# Shaping a minibinder against a Kribbella DUF3168 protein

Our target is a DUF3168 domain-containing protein from Kribbella.

Target sequence: MSFLATRQALADAASTVPGVKGYTTKPNTVSPGDAWPLIGSIERGPAYAFQVTWRVLVILSGNEDTAIEQLDELTDPLFAAINPVAFVDRADLTKTDGDLFAISITCRSE

Starting binder: SLLGIFKGKKVSKEVQELTVELWEQVQKELKDSPFFPGIEIRFNEIVKSNSKTVPEAIRRFIMRAYMASEYLSEKGKKLIEQASEAIIKD

Co-folded model of the target and the binder:
């Protein structure tokens, strides 16, 4: 599967989670619940297969306390939705340049 | 036997046997883990493959098992290494 096809599959997987809308790239206007994958590193793995690292951002609403509640609610469903597409390593709570909190899900695809 | 999934496909006997053995080991060790569905999907891509696509399908399956390798026994890790070496020679 190509990198663009994997990117689309990640966006589609995120969209299956209630309250999350996946895009292949960052939308022009970002709203809470919006998600998109970012490609990171590409490494050679066993059998000459590629290992591609992705970060799936999921935009949250509110202050830090409210963001932590959303993290608690969304982490398990996001892991379950994304794992079939890309091996999920971790989730981080982060803050975007727009002062919105976000979930950053680090995962790896073939 | 599961070797039948390779009928009519251009894949060496060694690669066929190691792929099935790795799959059986992954089922034994990871069936109940959250990582299993992703590995199973890749194995099913091998089943659906043809002679043109089977090498890439096998490589993808091996890589996905490798991503989960810290949750496998030493036997599982060794099977990943052996399957990787075999497909490279193929």
């Amino acid at each position: 599967m190509s990198f663009l096809a994997t990117r689309q599959a990640l966006a589609d997987a995120a969209s299956t989670v209630p309250g999350v809308k996946g895009y292949t790239t960052k939308p022009n206007t970002v709203s809470p619940g919006d998600a998109w994958p970012l490609i990171g590193s590409i490494e050679r793995g066993p059998a000459y297969a590629f290992q591609v690292t992705w970060r799936v951002l999921v935009i949250l609403s509110g202050n830090e306390d409210t963001a932590i509640e959303q993290l608690d609610e969304l982490t398990d469903p996001l892991f379950a939705a994304i794992n079939p597409v890309a091996f999920v390593d971790r989730a981080d709570l982060t803050k975007t340049d727009g002062d919105l909190f976000a979930i950053s899900i680090t995962c790896r695809s073939e | 036997s599961l070797l039948g999934i390779f009928k009519g496909k251009k894949v060496s006997k060694e690669v066929q046997e190691l792929t099935v053995e790795l799959w059986e080991q992954v089922q034994k060790e990871l069936k109940d883990s959250p990582f299993f569905p992703g590995i199973e999907i890749r194995f099913n891509e091998i089943v659906k493959s043809n002679s043109k696509t089977v090498p890439e399908a096998i490589r993808r399956f091996i890589m996905r098992a490798y991503m989960a390798s810290e949750y496998l026994s030493e036997k599982g890790k060794k099977l990943i290494e052996q399957a990787s070496e075999a497909i490279i020679k193929d």

Every structure and effect we discuss comes from a computer prediction of the interface, not from measurement.

## M67P/A68L

We begin in the binder's third helix, where Met67 lies against the target's Gln51, Phe87, Arg108, Ser109 and Glu110, and Ala68 meets target Phe87. With proline and leucine in their places, predicted binding is far weaker, and the variant cannot be placed reliably on the target. Proline may disrupt the helix, though either substitution could be responsible.

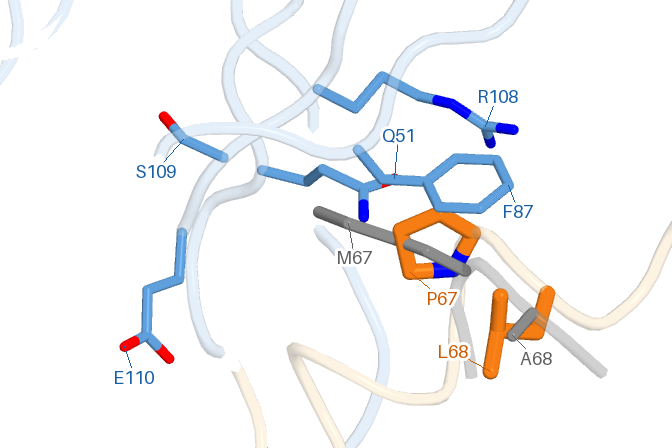
M67P/A68L beside target Gln51, Phe87 and Arg108 to Glu110, with old side chains gray, new ones orange and target residues blue. These views use one predicted model apiece and draw its polar contacts as dashes; a bond that most other predictions lack is treated as absent in the text.

## M63A

One turn earlier, binder Met63 spreads across the target's Gly45, Pro46, Ala49, Gln51 and Glu110. Trimming it to alanine is predicted to boost binding. Ala63 only grazes target Ala49 and Glu110, but binder Tyr66 now reaches target Gln51, so less bulk may let the helix settle more comfortably. This variant becomes the parent, the design we build on.

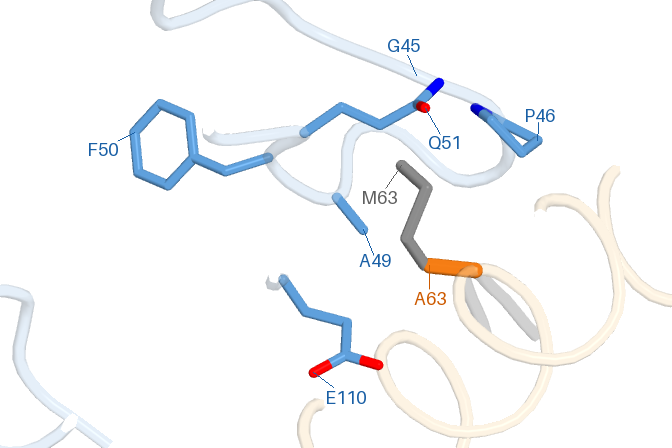
M63A near target Gly45, Pro46, Ala49, Gln51 and Glu110.

## R42E

Arg42, in the binder's second helix, hydrogen-bonds to the backbone of target Pro84 and Val85 and forms a salt bridge with target Glu110. What happens when glutamate reverses the charge? Predicted affinity falls sharply, and no convincing complex emerges. Repulsion from the acidic Glu110 is a likely cause.

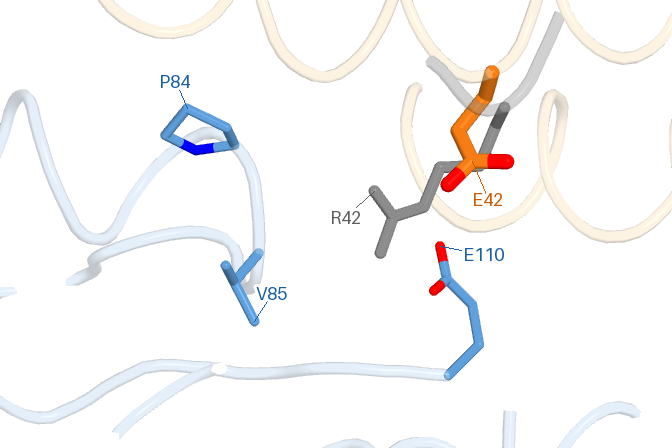
R42E with target Pro84, Val85 and Glu110.

## Y66M/S84V

Binder Tyr66 rests on target Pro46 and Gln51, while Ser84, in the binder's fourth helix, sits against target Ala47. Substituting methionine and valine is predicted to diminish binding. Met66 keeps Pro46 but loses Gln51, and Val84 hardly reaches Ala47. A flat ring may suit the target's proline better, but we cannot separate the two changes.

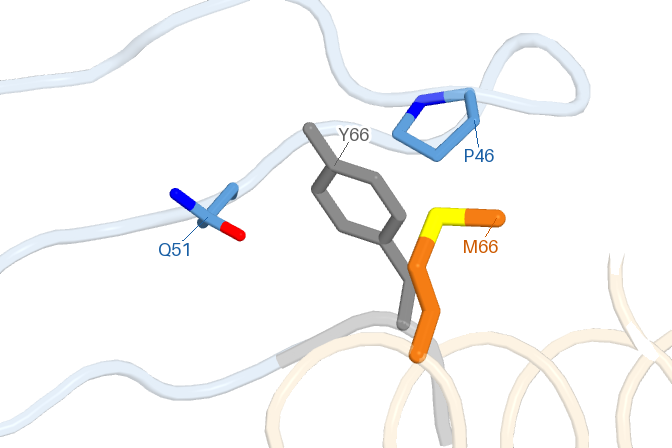
Y66M beside target Pro46 and Gln51.

## P37S/R42A

In the binder's second helix, Pro37, which brushes target Pro84, becomes serine, and Arg42, the partner of target Pro84, Val85 and Glu110, becomes alanine. Predicted binding is much weaker. Ser37 still brushes Pro84, but Ala42 makes no lasting contact, and binder Arg64 loses its bonds to target Val85 and Glu110. The pair may unsettle this whole polar patch.

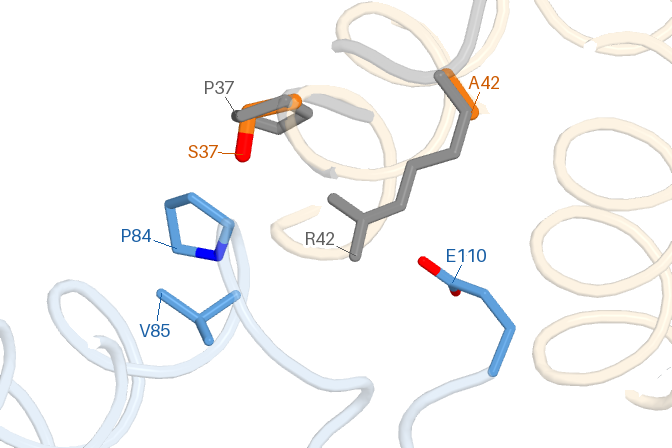
P37S/R42A near target Pro84, Val85 and Glu110.

## M67Q/S84V

Now glutamine replaces binder Met67, on the target patch around Phe87 and Arg108, and valine replaces binder Ser84, against target Ala47. The result is a large fall in predicted affinity. Gln67 hydrogen-bonds to target Gln51 but lets go of Ser109 and Glu110, while Val84 touches target Pro46 and Ala47. Perhaps one hydrogen bond cannot repay the cost of burying a polar amide, though Val84 may share the blame.

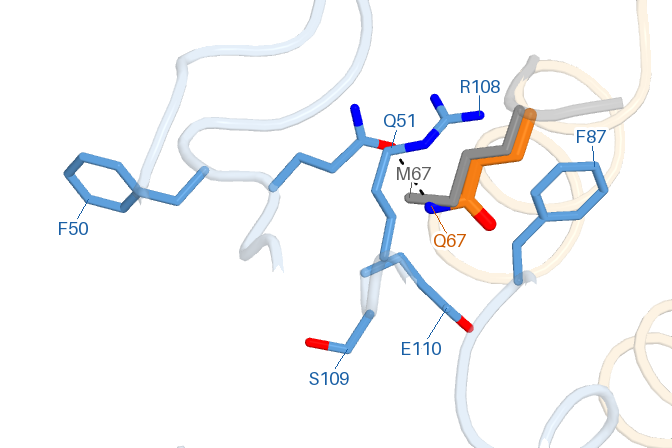
M67Q among target Gln51, Phe87 and Arg108 to Glu110.

## P34A/A68S

Pro34, in a binder loop, skims target Asn83, and binder Ala68 sits on target Phe87. When they become alanine and serine, predicted binding is weaker. Ala34 keeps the same light touch, whereas Ser68 only just meets Phe87. A hydroxyl may be a poor partner for that nonpolar ring, and losing proline could also loosen the loop.

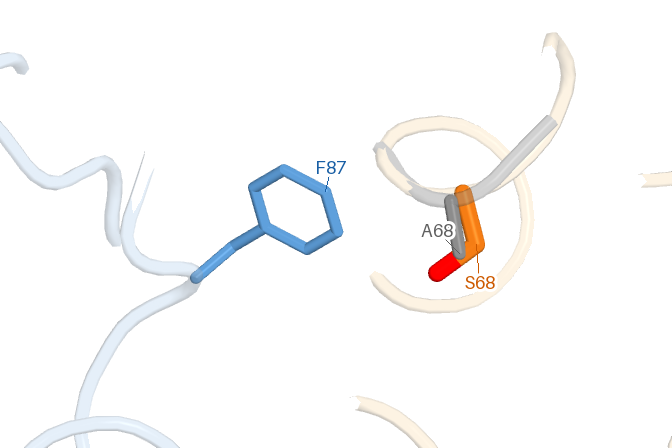
A68S beside target Phe87.

## R59L/R60Q

In the binder's third helix, Arg59 leans on target Ala47, and Arg60 forms a salt bridge with target Glu110. Exchange them for leucine and glutamine, and predicted affinity falls. Leu59 retains only a glancing contact with Ala47, as does Gln60 with target Met1 and Glu110. The missing charge pair is a plausible reason, alongside the thinner packing.

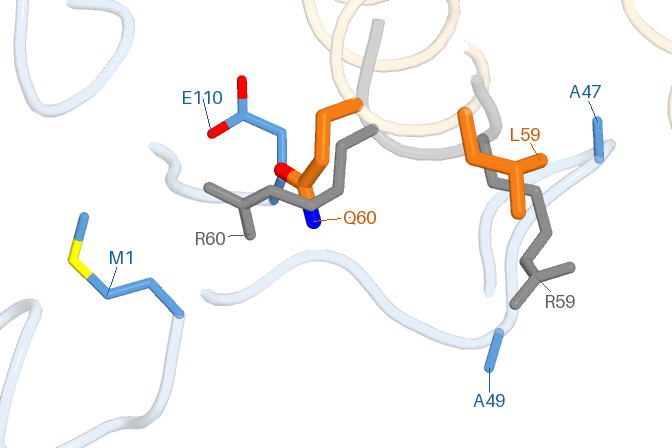
R59L/R60Q with target Met1, Ala47, Ala49 and Glu110.

## A68L

Here binder Ala68, against target Phe87, grows to leucine with no accompanying change. This is predicted to diminish binding greatly. Leu68 still contacts Phe87, joined by binder Ile39 and Tyr71, but binder Arg42 and Arg64 lose hydrogen bonds to the target backbone at Asn83 to Val85. The extra bulk probably pushes the binder out of position.

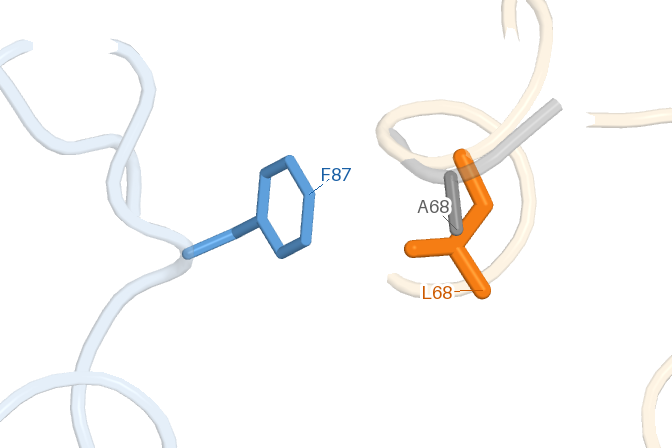
A68L next to target Phe87.

## R64V/I88S

Binder Arg64 hydrogen-bonds to the backbone of target Asn83 and Val85, touches Ala86 and pairs with Glu110. Binder Ile88, in the fourth helix, covers target Ala47 and Tyr48. With valine and serine there, predicted binding is far weaker, and no dependable bound arrangement appears. Valine cannot supply arginine's polar bonds, which makes it a suspect, but neither substitution is tested alone.

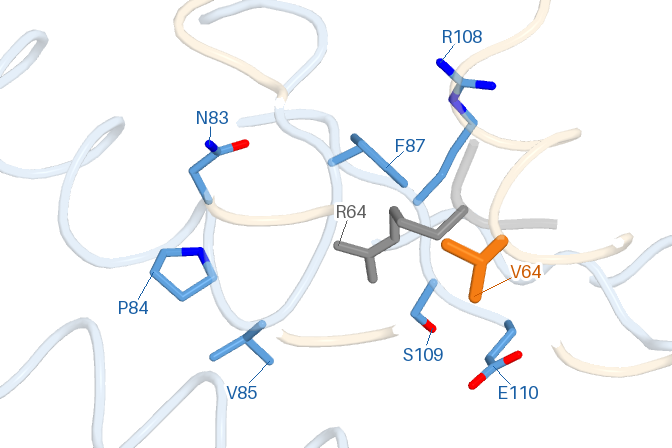
R64V near target Asn83, Pro84, Val85, Phe87 and Glu110.

## P37V/M67F

Our parent still carries only M63A. Valine now replaces binder Pro37, at the edge of target Pro84, and phenylalanine replaces binder Met67, on target Gln51, Phe87 and Arg108 to Glu110. Predicted affinity rises, giving us a new parent. Val37 nestles against target Asn83 and Pro84. Phe67 keeps methionine's partners and adds a hydrogen bond from its backbone to target Arg108. Fuller nonpolar packing at either site could explain the gain.

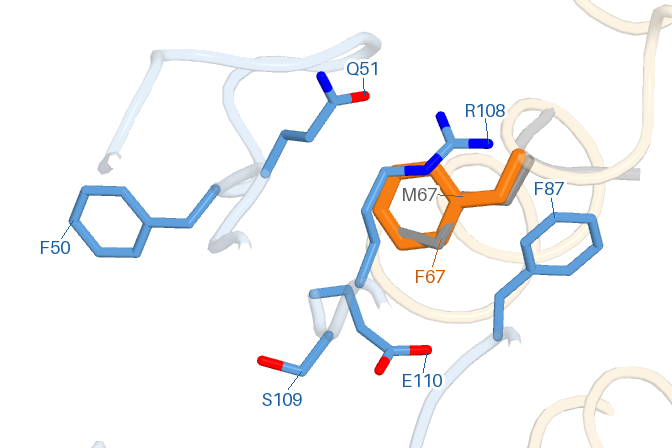
M67F among target Gln51, Phe87 and Arg108 to Glu110.

## R60Y/F67A

In this parent, binder Arg60 lies against target Glu110, and binder Phe67 spans the patch around target Phe87. They become tyrosine and alanine. Predicted affinity falls steeply, leaving the binder's placement uncertain. Alanine presumably leaves a gap where the ring was, while tyrosine removes a positive charge beside an acidic residue.

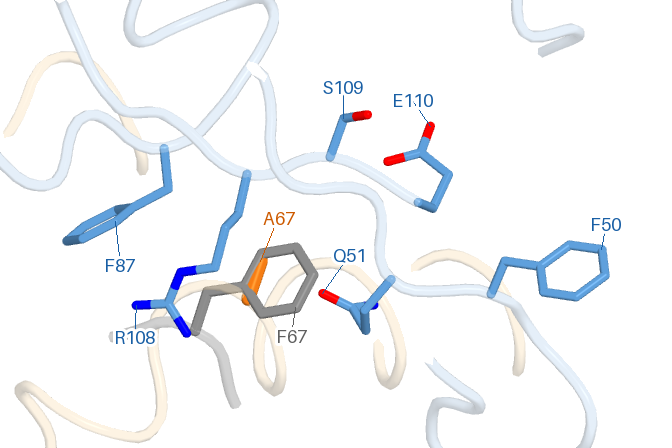
F67A with target Gln51, Phe87 and Arg108 to Glu110.

## F67V

Suppose only binder Phe67 changes, putting valine on that same patch. Predicted binding is much weaker. Val67 holds on to target Gln51, Phe87 and Arg108, backbone hydrogen bond included, but misses Ser109 and Glu110. So this side chain matters in its own right, probably through its reach, and valine's branching is also less favorable in a helix.

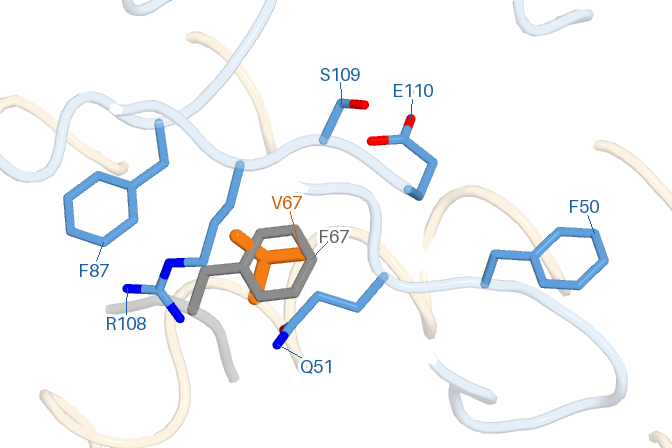
F67V beside target Gln51, Phe87 and Arg108 to Glu110.

## S33A/R42L

Ser33, a binder loop residue with no regular target contact, becomes alanine. Binder Arg42, still bonded to target Pro84, Val85 and Glu110, becomes leucine. Predicted binding is stronger, and we carry both forward in the parent. Yet Ala33 stays clear of the target, Leu42 merely grazes Glu110, and binder Arg64 loses its hydrogen bond to target Asn83. The contacts do not explain the gain. Arginine is evidently dispensable here, although glutamate and alanine were tried in an earlier parent.

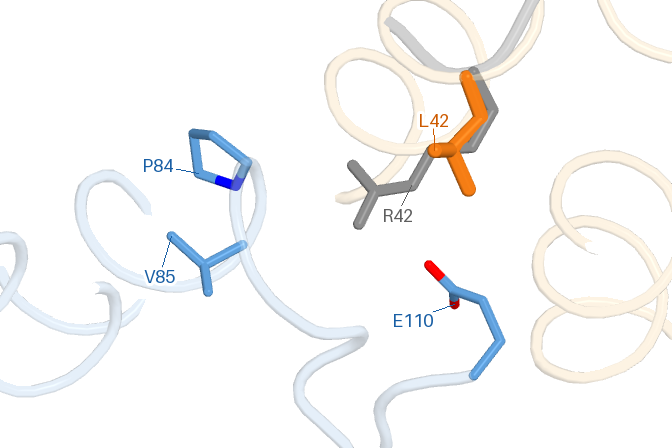
R42L near target Pro84, Val85 and Glu110.

## I88E

Binder Ile88, against target Ala47 and Tyr48, becomes glutamate. Predicted binding is essentially unchanged, so the parent keeps isoleucine. Glu88 retains both contacts and hydrogen-bonds to the backbone of Ala47, which may roughly offset the lost hydrophobic surface.

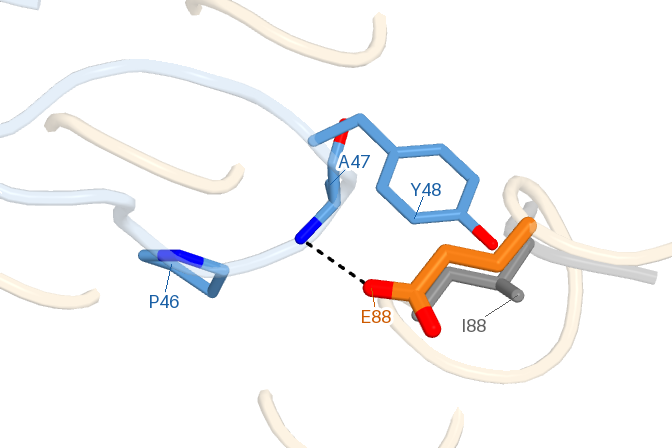
I88E with target Pro46, Ala47 and Tyr48.

## P34R/I87L

Binder Pro34, lightly touching target Asn83, becomes arginine, and binder Ile87, resting on target Ala47, becomes leucine. Together they are predicted to diminish binding severely. Arg34 skims target Phe79 and Asn83, and Leu87 nearly loses Ala47. Such small contact changes hardly account for so large an effect, though an altered binder loop might contribute.

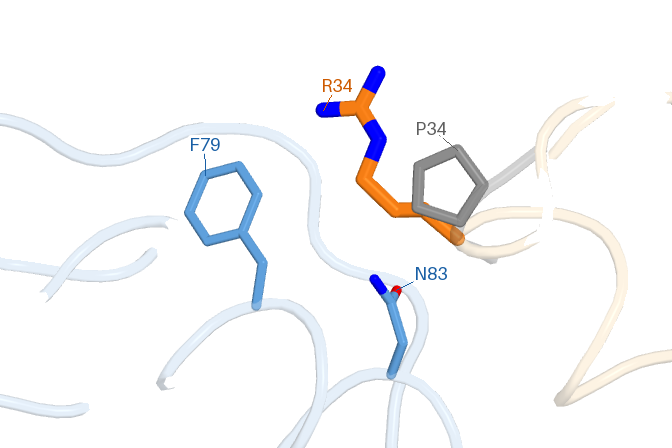
P34R beside target Phe79 and Asn83.

## S33A/P37V/R42L/M63A/F67 together: what the target wants

The best design carries S33A/P37V/R42L/M63A/M67F. Its predicted binding is far stronger than that of the starting binder, and its interface is modelled with confidence.

Final binder: SLLGIFKGKKVSKEVQELTVELWEQVQKELKDAPFFVGIEILFNEIVKSNSKTVPEAIRRFIARAYFASEYLSEKGKKLIEQASEAIIKD

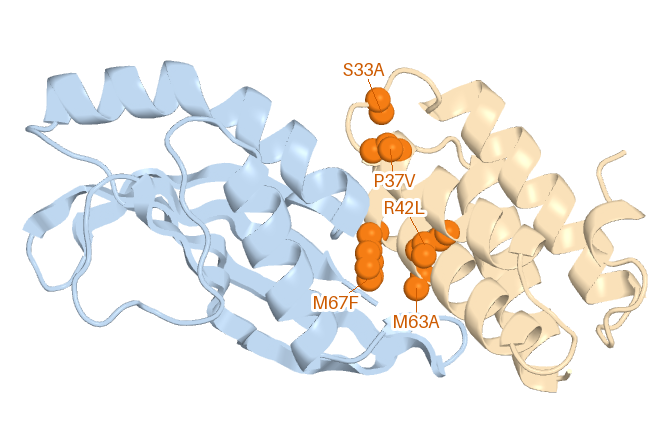
The final complex, with the target pale blue, the binder pale orange and side chains that differ from the start as orange spheres.

The predictions favor an interface centered on the binder's third helix. Position 67 wants a large hydrophobic side chain, such as phenylalanine, stretching from target Gln51 and Phe87 to Ser109 and Glu110, with small alanines nearby at 63 and 68. Paired substitutions also support keeping binder Arg60 and Arg64 beside target Glu110, and binder Tyr66 on target Pro46.

Around this core, the favored binder puts Val37 on target Asn83 and Pro84, sets Arg59, Ser84 and Ile87 against target Ala47, and keeps Pro34 in its loop, though none of these is tested alone. Binder position 42 can take leucine, and 88 accepts isoleucine or glutamate.

The predictions argue against an acidic residue at 42, bulk at 68 and a short side chain at 67, and more tentatively against proline or glutamine at 67 and serine at 68.